The target is the energy transducer TonB from Empedobacter, possibly a single domain of it.

Target sequence: MKRLILISGIFLSQFLFAQKIYTKNQVDKEPTFSACNNRIDEQCFSKKLISELTKKLSDFLVTLPKGVYKSTINFTINEDGKFTNYKYSGNKKLGEESVNALKIIMLKQEKNKVKVIPANIKGKAVKMSYSLPVNIKIDA

Starting antibody Fv, with the heavy chain (HC) and light chain (LC) each numbered sequentially: VH: EVQLVESGGGLVQPGKSLKLSCEASGFTFSEYVMHWVRQAPGRGLESVAYIFHDSSKIKYADAVKGRFTVSRDNAKNLLFLQMNILKSEDTAMYYCARQYINKLYWGQGTMVTVSS VL: DIQMTQSPSSLPASLGDRVTINCQASQDTDYKVNWYQQKPGKAPKLLIYYRVMLKDGVPSRFSGSGSGRDSSFTISSLESEDIGSYYCQQYDSLLFTFGPGTKLEIK

Structure prediction before any mutation:
């Protein structure tokens, strides 16, 4: 069974009352994992996140009928590197389980002392909206 | 609203057969893994069987393997449990359950009593 | 199959008490543990999934915690409607398996 997870861009978040949430194009540095200390691979954060999500979803995906399943997961990466404000659009089961899986992935990363480095503007940590497309095709 | 209604329970003698049914409504039955779970009086919950949405994968608890058969009719939204060679230890409330992602949602159950 | 143990088997408690029920799996379940409440004569009702996530509509006095093989279910302040039996359940592998249950009683 092949599972394809694509990240196709970053959506501009809604302006929150009394708080500024930035988009990818508004920050000097995007969020990353501490283990991604190499700027040559811009996709290290998203690749690690997709890899972990795909592993976590595998048992759920085998219970689905053949077909194409698409969902987009939106969340905020706070100044302390924690993910908040999870939402999804698209396929309900895939979106719900992807959100649940991401929450567990991040909980385990925190317990294993794996740090998420937040976005910054001139060295100051800021909140940033993040959009993660999840596209799965089940052939068998 | 999602509903699961079990039927076919009753009093039966050891060695006899009984067929349970579960009628599903309020969701697309053919898209879900379904389960039978039982509970003996005053005892805990025990998985009996599961069946995939297309019946391609089926598994039974060791205690019922070879005696029970799970099946489904997706056109009629029905799940079945054929119970053969019933034993007194099969006495239990039998629940039909829908698996939504990794969570079970239960019907009200049907009581099966195996007694001489 | 993954075996589930659960303690205590019976738990008398007073209204307002903080109540904790423990569950242990025979192997790490990767957070794939549910908690169910069962009232006498009723089907089990899902309260907690993914060990730590509260199902929508379930009162916030209920919570789940733990890691690895260990899961805990907590009622922060016991109410009379909380009487019943509580079951942990692993869903890391099929067949799903359940703990033997904890009967929660008001003193």

Every structure and binding outcome here comes from computation rather than experiment.

## Candidate 1

Problem: HC Glu31 touches target Pro65 and Lys93, HC Val33 meets Thr63, HC Tyr100 contacts Lys93 and Glu96, and LC Tyr49 grazes Asn100. Are HC Glu31Ile, Val33Ile and Tyr100Phe, plus LC Tyr49His, worth making?

Solution: Probably not; predicted binding falls sharply. No reliable complex emerges, so the blame cannot be assigned.

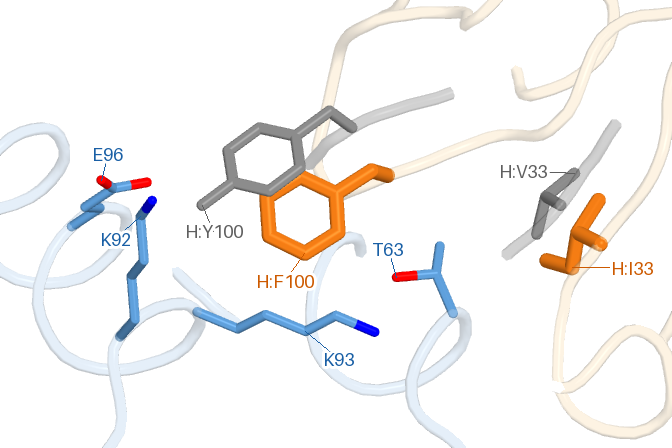
HC Tyr100Phe and Val33Ile, with old side chains gray, new ones orange, and target Thr63, Lys93 and Glu96 blue. Here and below, any dashes link polar atoms that lie close in one sampled model; only those that persist from model to model count as bonds in the text.

## Candidate 2

Problem: HC Tyr100 hydrogen-bonds to target Glu96, and LC Met53 lies against target Asn100, Lys103 and Ile104. Is HC Tyr100Asn with LC Met53Phe a gain, a loss or neutral?

Solution: A large predicted loss. The asparagine only brushes target Lys93, while the phenylalanine keeps Lys103 and Ile104. Losing the tyrosine's packing and hydrogen bond is a plausible cause.

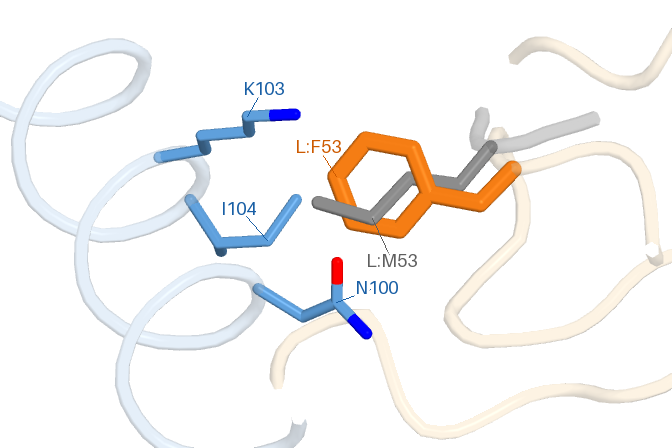
LC Met53Phe beside target Asn100, Lys103 and Ile104.

## Candidate 3

Problem: HC Ile101 touches target Phe60 and Glu97. LC Tyr31 covers target Ile104, Leu107 and Lys108 and hydrogen-bonds to Lys111. Is HC Ile101Val with LC Tyr31Phe an upgrade or a downgrade?

Solution: A predicted downgrade. Both keep their packing partners and valine adds target Lys93, but the Lys111 bond goes with the hydroxyl. Lost packing at target Thr63 and Leu64 may also matter.

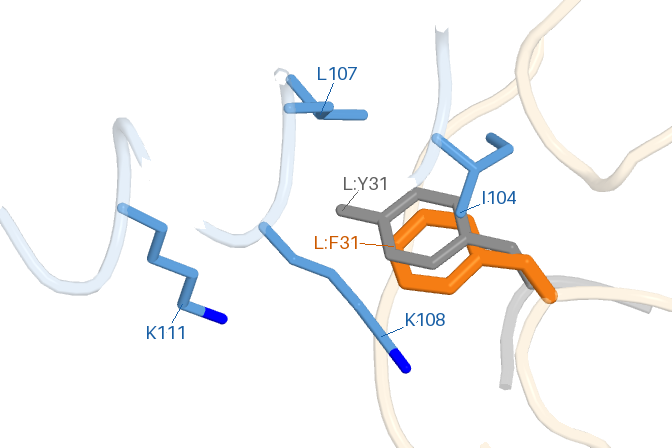
LC Tyr31Phe beside target Ile104, Leu107, Lys108 and Lys111.

## Candidate 4

Problem: HC Tyr100 rests against target Lys93 and Glu96. Would HC Tyr100Arg mature affinity?

Solution: No, predicted affinity erodes badly, and the model finds no convincing binding position. Arginine might complement the glutamate, but apparently cannot replace the ring and hydroxyl.

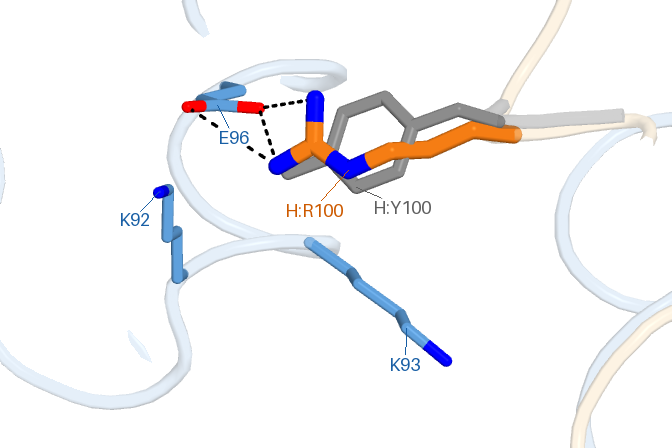
HC Tyr100Arg beside target Lys92, Lys93 and Glu96.

## Candidate 5

Problem: HC Val33 contacts target Thr63, and HC Ile101 contacts Phe60 and Glu97. With HC Val33Ser and Ile101Gln, does the antibody hold on as well?

Solution: No, its predicted hold is far weaker, and its placement is uncertain. Making both hydrophobic side chains polar probably undermines their packing.

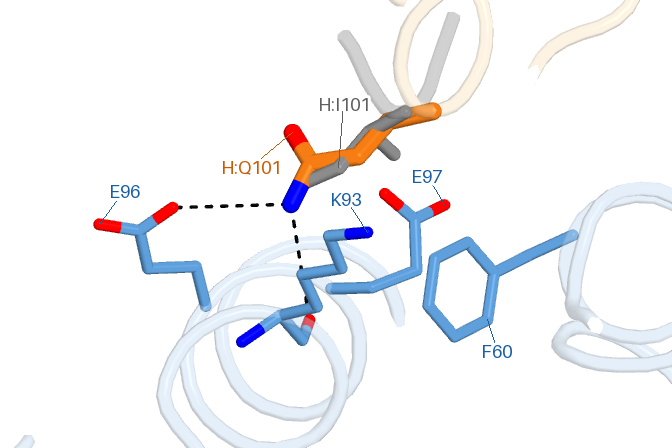
HC Ile101Gln beside target Phe60, Lys93, Glu96 and Glu97.

## Candidate 6

Problem: HC Ile101 sits on target Phe60 and Glu97, while HC Asn102 grazes Glu97. LC Arg51 has no stable partner, and LC Met53 meets target Asn100, Lys103 and Ile104. Are HC Ile101Leu and Asn102Phe, plus LC Arg51Lys and Met53Phe, worth making?

Solution: Probably, yes. A binding gain is predicted, and all four enter the current lead. HC Leu101 adds target Lys93 and Glu96, and HC Phe102 settles against Asp59 and Phe60. LC Lys51 stays unengaged, while LC Phe53 retains target Lys103 and Ile104. Broader packing by CDR-H3, the third heavy-chain binding loop, likely helps, though no mutation is tested alone.

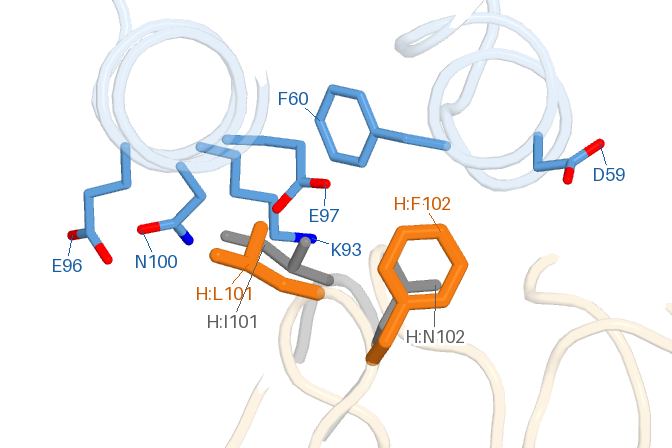
HC Ile101Leu and Asn102Phe beside target Asp59, Phe60, Lys93 and Glu96.

## Candidate 7

Problem: HC His53 hydrogen-bonds to the backbone of target Thr63, a residue HC Gln99 brushes. LC Asp30 forms salt bridges with target Lys56 and Lys108, and LC Tyr31 also touches Lys108. Are HC His53Arg and Gln99Glu with LC Asp30Tyr and Tyr31Glu a gain, a loss or neutral?

Solution: A large predicted loss, with no dependable structure. Removing both the bridging aspartate and its aromatic neighbor may be too costly.

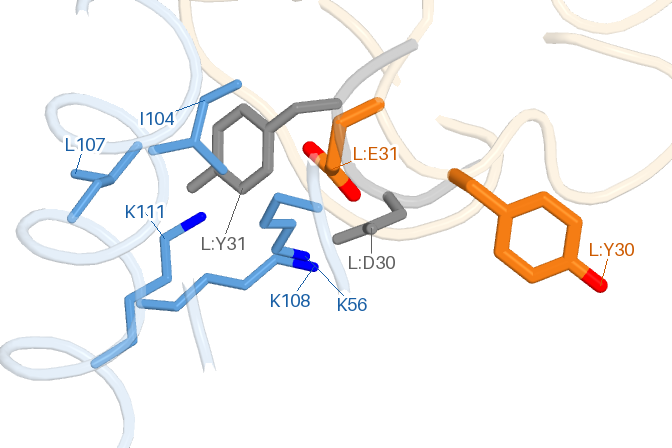
LC Asp30Tyr and Tyr31Glu beside target Lys56, Ile104, Leu107 and Lys108.

## Candidate 8

Problem: HC Glu31 touches target Pro65 and Lys93, and HC Leu101 sits among Phe60, Lys93, Glu96 and Glu97. Is HC Glu31Thr with Leu101Arg an upgrade or a downgrade?

Solution: A steep predicted downgrade, without a trustworthy complex. Despite the nearby glutamates, a long, charged arginine may fit poorly against target Phe60.

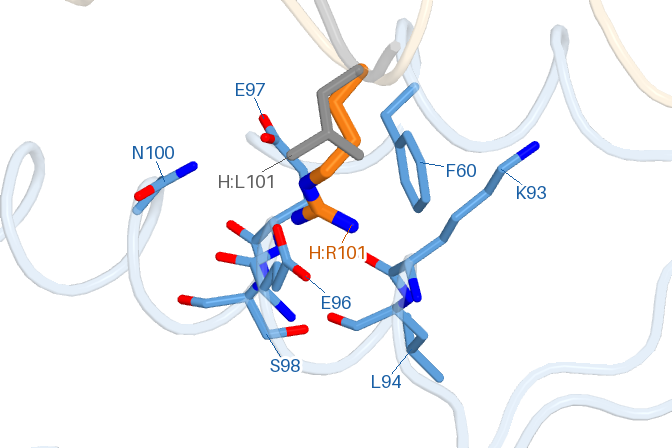
HC Leu101Arg, laid onto the earlier design's pose, near target Phe60, Lys93, Glu96 and Glu97.

## Candidate 9

Problem: HC Ser30 skims target Pro65, and HC Phe52 meets Thr63. LC Tyr31 and Tyr50 both touch target Ile104 and hydrogen-bond to Lys111 and Glu97, respectively. Would HC Ser30Arg and Phe52Val with LC Tyr31Leu and Tyr50Leu mature affinity?

Solution: No, computed affinity drops greatly. The arginine finds no lasting partner, and the valine just reaches target Val62. Both leucines keep Ile104, but the tyrosines' hydrogen bonds vanish, as do bonds from HC His53 and LC Asp30. Smaller aliphatic groups seem poor substitutes for these rings.

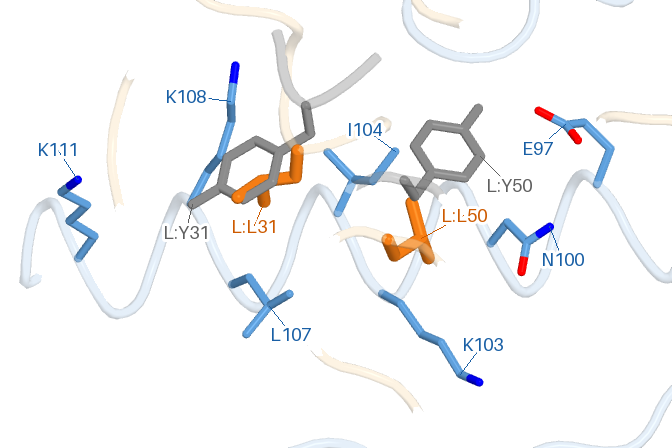
LC Tyr50Leu and Tyr31Leu beside target Glu97, Ile104, Leu107 and Lys111.

## Candidate 10

Problem: HC Glu31 lies against target Pro65, and LC Phe53 against target Lys103 and Ile104. Does the antibody hold on as well with HC Glu31Met and LC Phe53Val?

Solution: No, it is predicted to hold far less well. The complex is too uncertain for contacts to explain why.

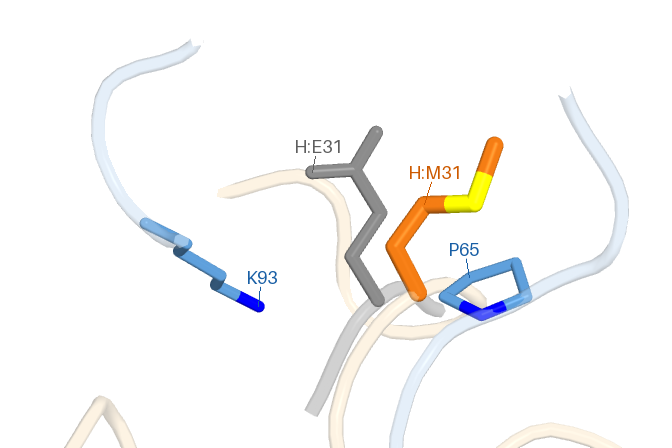
HC Glu31Met, laid onto the earlier design's pose, near target Pro65 and Lys93.

## Candidate 11

Problem: HC Val33 meets target Thr63, HC Leu101 meets Phe60, LC Tyr50 bonds to Glu97, and LC Phe53 covers Lys103 and Ile104. Are HC Val33Thr and Leu101Met, plus LC Tyr50Asn and Phe53Val, worth making?

Solution: Probably not; a large fall in binding is predicted. HC Met101 and Phe102 both lose target Phe60, HC Thr33 hardly reaches Thr63, and LC Val53 disengages. New hydrogen bonds, from LC Asn50 to target Asn100 and LC Tyr49 to target Lys103, apparently cannot repay the lost packing and Glu97 bond.

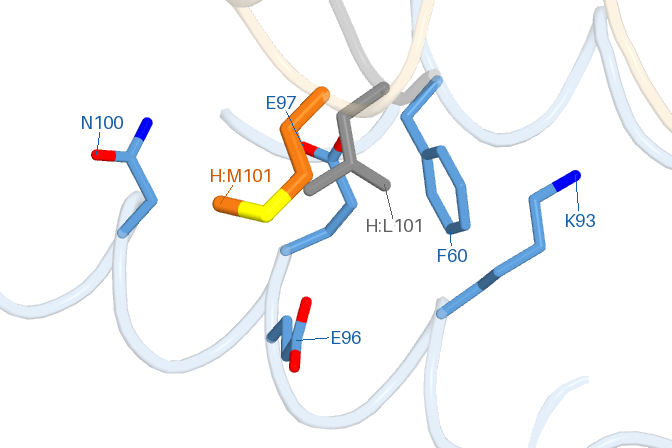
HC Leu101Met beside target Phe60, Glu96, Glu97 and Asn100.

## Candidate 12

Problem: HC Tyr100 still touches target Lys93 and bonds to Glu96. With candidate 6's mutations in place, is HC Tyr100Arg a gain, a loss or neutral?

Solution: A predicted loss. Arginine forms a salt bridge with target Glu96, but the ring's packing disappears and HC Leu101 loses target Glu97. Charge pairing alone seems insufficient here.

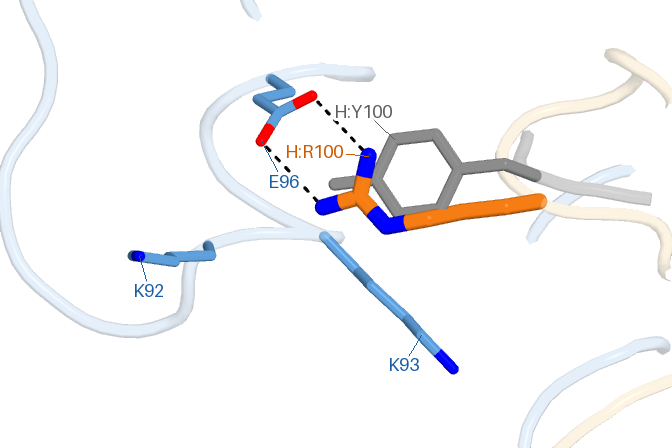
HC Tyr100Arg near target Lys92, Lys93 and Glu96.

## Candidate 13

Problem: HC Glu31 contacts target Pro65 and Lys93, and LC Phe53 contacts target Lys103 and Ile104. Is HC Glu31Met with LC Phe53Asp an upgrade or a downgrade?

Solution: A major predicted downgrade, with no settled binding position. Aspartate probably suits hydrophobic Ile104 poorly, but HC Glu31Met, shared with candidate 10, could equally be responsible.

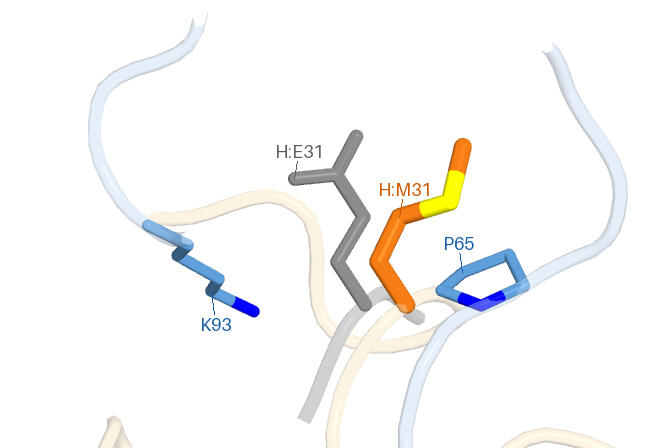
HC Glu31Met, overlaid on the earlier design's pose, beside target Pro65 and Lys93.

## Candidate 14

Problem: HC Tyr32, in CDR-H1, leans on target Lys93. Would HC Tyr32Asp mature affinity?

Solution: Yes, predicted affinity rises, and the mutation joins the current lead. Aspartate forms a salt bridge with Lys93, which likely outweighs losing the HC Glu31 backbone hydrogen bond to that same lysine.

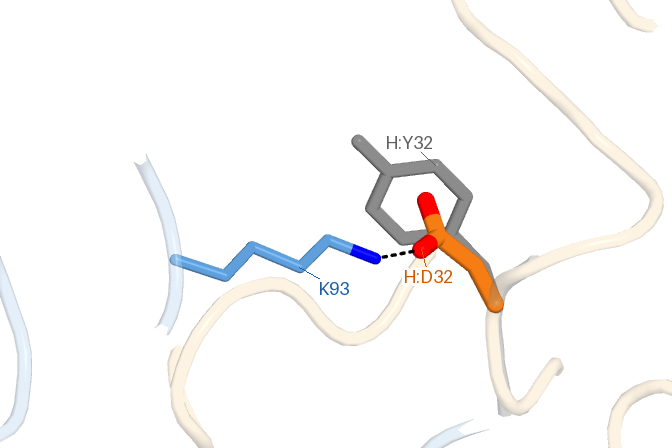
HC Tyr32Asp beside target Lys93.

## Candidate 15

Problem: HC Lys103, in CDR-H3, makes no persistent target contact. Does the antibody hold on as well with HC Lys103Arg?

Solution: Yes, about as well by prediction, so the current lead keeps lysine. Arginine gains a salt bridge to target Glu96, perhaps offset by the cost of shedding water and immobilizing a flexible side chain.

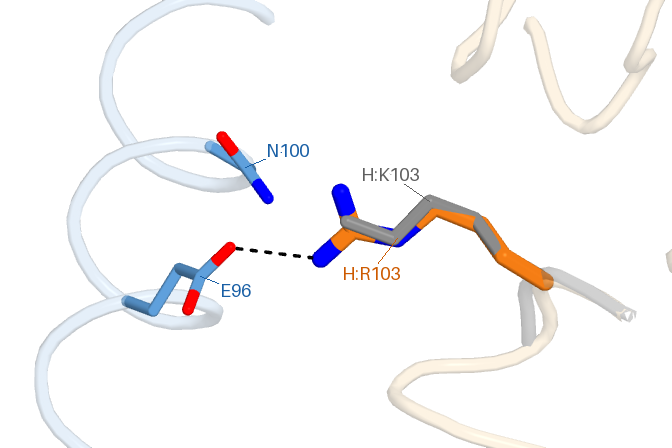
HC Lys103Arg beside target Glu96 and Asn100.

## Candidate 16

Problem: HC Leu101 touches target Phe60, Lys93 and Glu96. LC Asp30 pairs with target Lys56 and Lys108, LC Tyr49 grazes Asn100, and LC Tyr50 bonds to Glu97. Is HC Leu101Ile with LC Asp30Phe, Tyr49Ser and Tyr50Phe worth trying?

Solution: Probably not; binding is predicted to fall. Isoleucine trades target Glu96 for Glu97, LC Phe30 and Ser49 are unengaged, and LC Phe50 keeps only target Ile104. The missing salt bridges and hydrogen bonds are likely contributors.

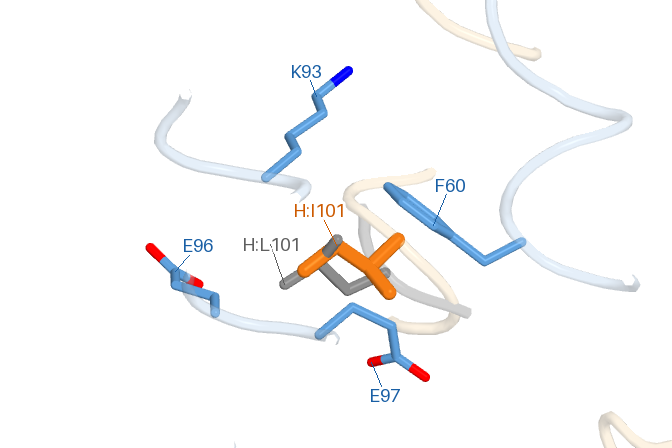
HC Leu101Ile beside target Phe60, Lys93, Glu96 and Glu97.

## Candidate 17

Problem: Framework residue LC Tyr49 brushes target Asn100, and LC Tyr91 in CDR-L3 has no stable target partner. Is LC Tyr49Phe with Tyr91His a gain, a loss or neutral?

Solution: A predicted gain, and both join the current lead. Neither adds a contact, and LC Asp30 loses its backbone bond to target Lys56, so the contacts do not explain the result.

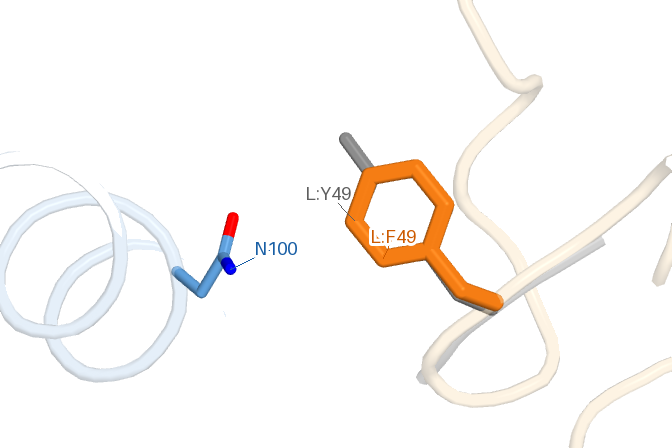
LC Tyr49Phe beside target Asn100.

## What the predictions favor

Candidate 17 is the best design, with far better predicted binding than the start. It carries HC Tyr32Asp, Ile101Leu and Asn102Phe, and LC Tyr49Phe, Arg51Lys, Met53Phe and Tyr91His.

Final sequence: VH: EVQLVESGGGLVQPGKSLKLSCEASGFTFSEDVMHWVRQAPGRGLESVAYIFHDSSKIKYADAVKGRFTVSRDNAKNLLFLQMNILKSEDTAMYYCARQYLFKLYWGQGTMVTVSS VL: DIQMTQSPSSLPASLGDRVTINCQASQDTDYKVNWYQQKPGKAPKLLIFYKVFLKDGVPSRFSGSGSGRDSSFTISSLESEDIGSYYCQQHDSLLFTFGPGTKLEIK

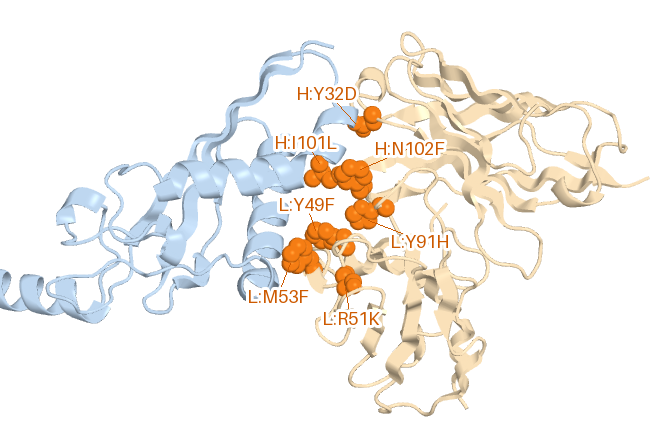
The final complex, with the target pale blue, the binder pale orange and side chains that differ from the start as orange spheres.

The predictions favor bulky packing groups in CDR-H3: HC Tyr100 against target Lys93 and Glu96, and hydrophobic HC Leu101 and Phe102 around target Phe60. They also favor aromatic LC Tyr31, Tyr50 and Phe53 around target Ile104, with LC Tyr50 hydrogen-bonded to target Glu97.

Short acidic side chains suit several target lysines, with HC Asp32 pairing with Lys93 and LC Asp30 with Lys56 and Lys108. HC Tyr32Asp is the only predicted gain traced to a single mutation.

The predictions argue against trading packing for polar contacts, most directly with arginine at HC position 100. They also disfavor polar residues at HC position 101, replacing HC Glu31 or LC Asp30, and shrinking the LC rings, although that evidence comes only from combined mutations.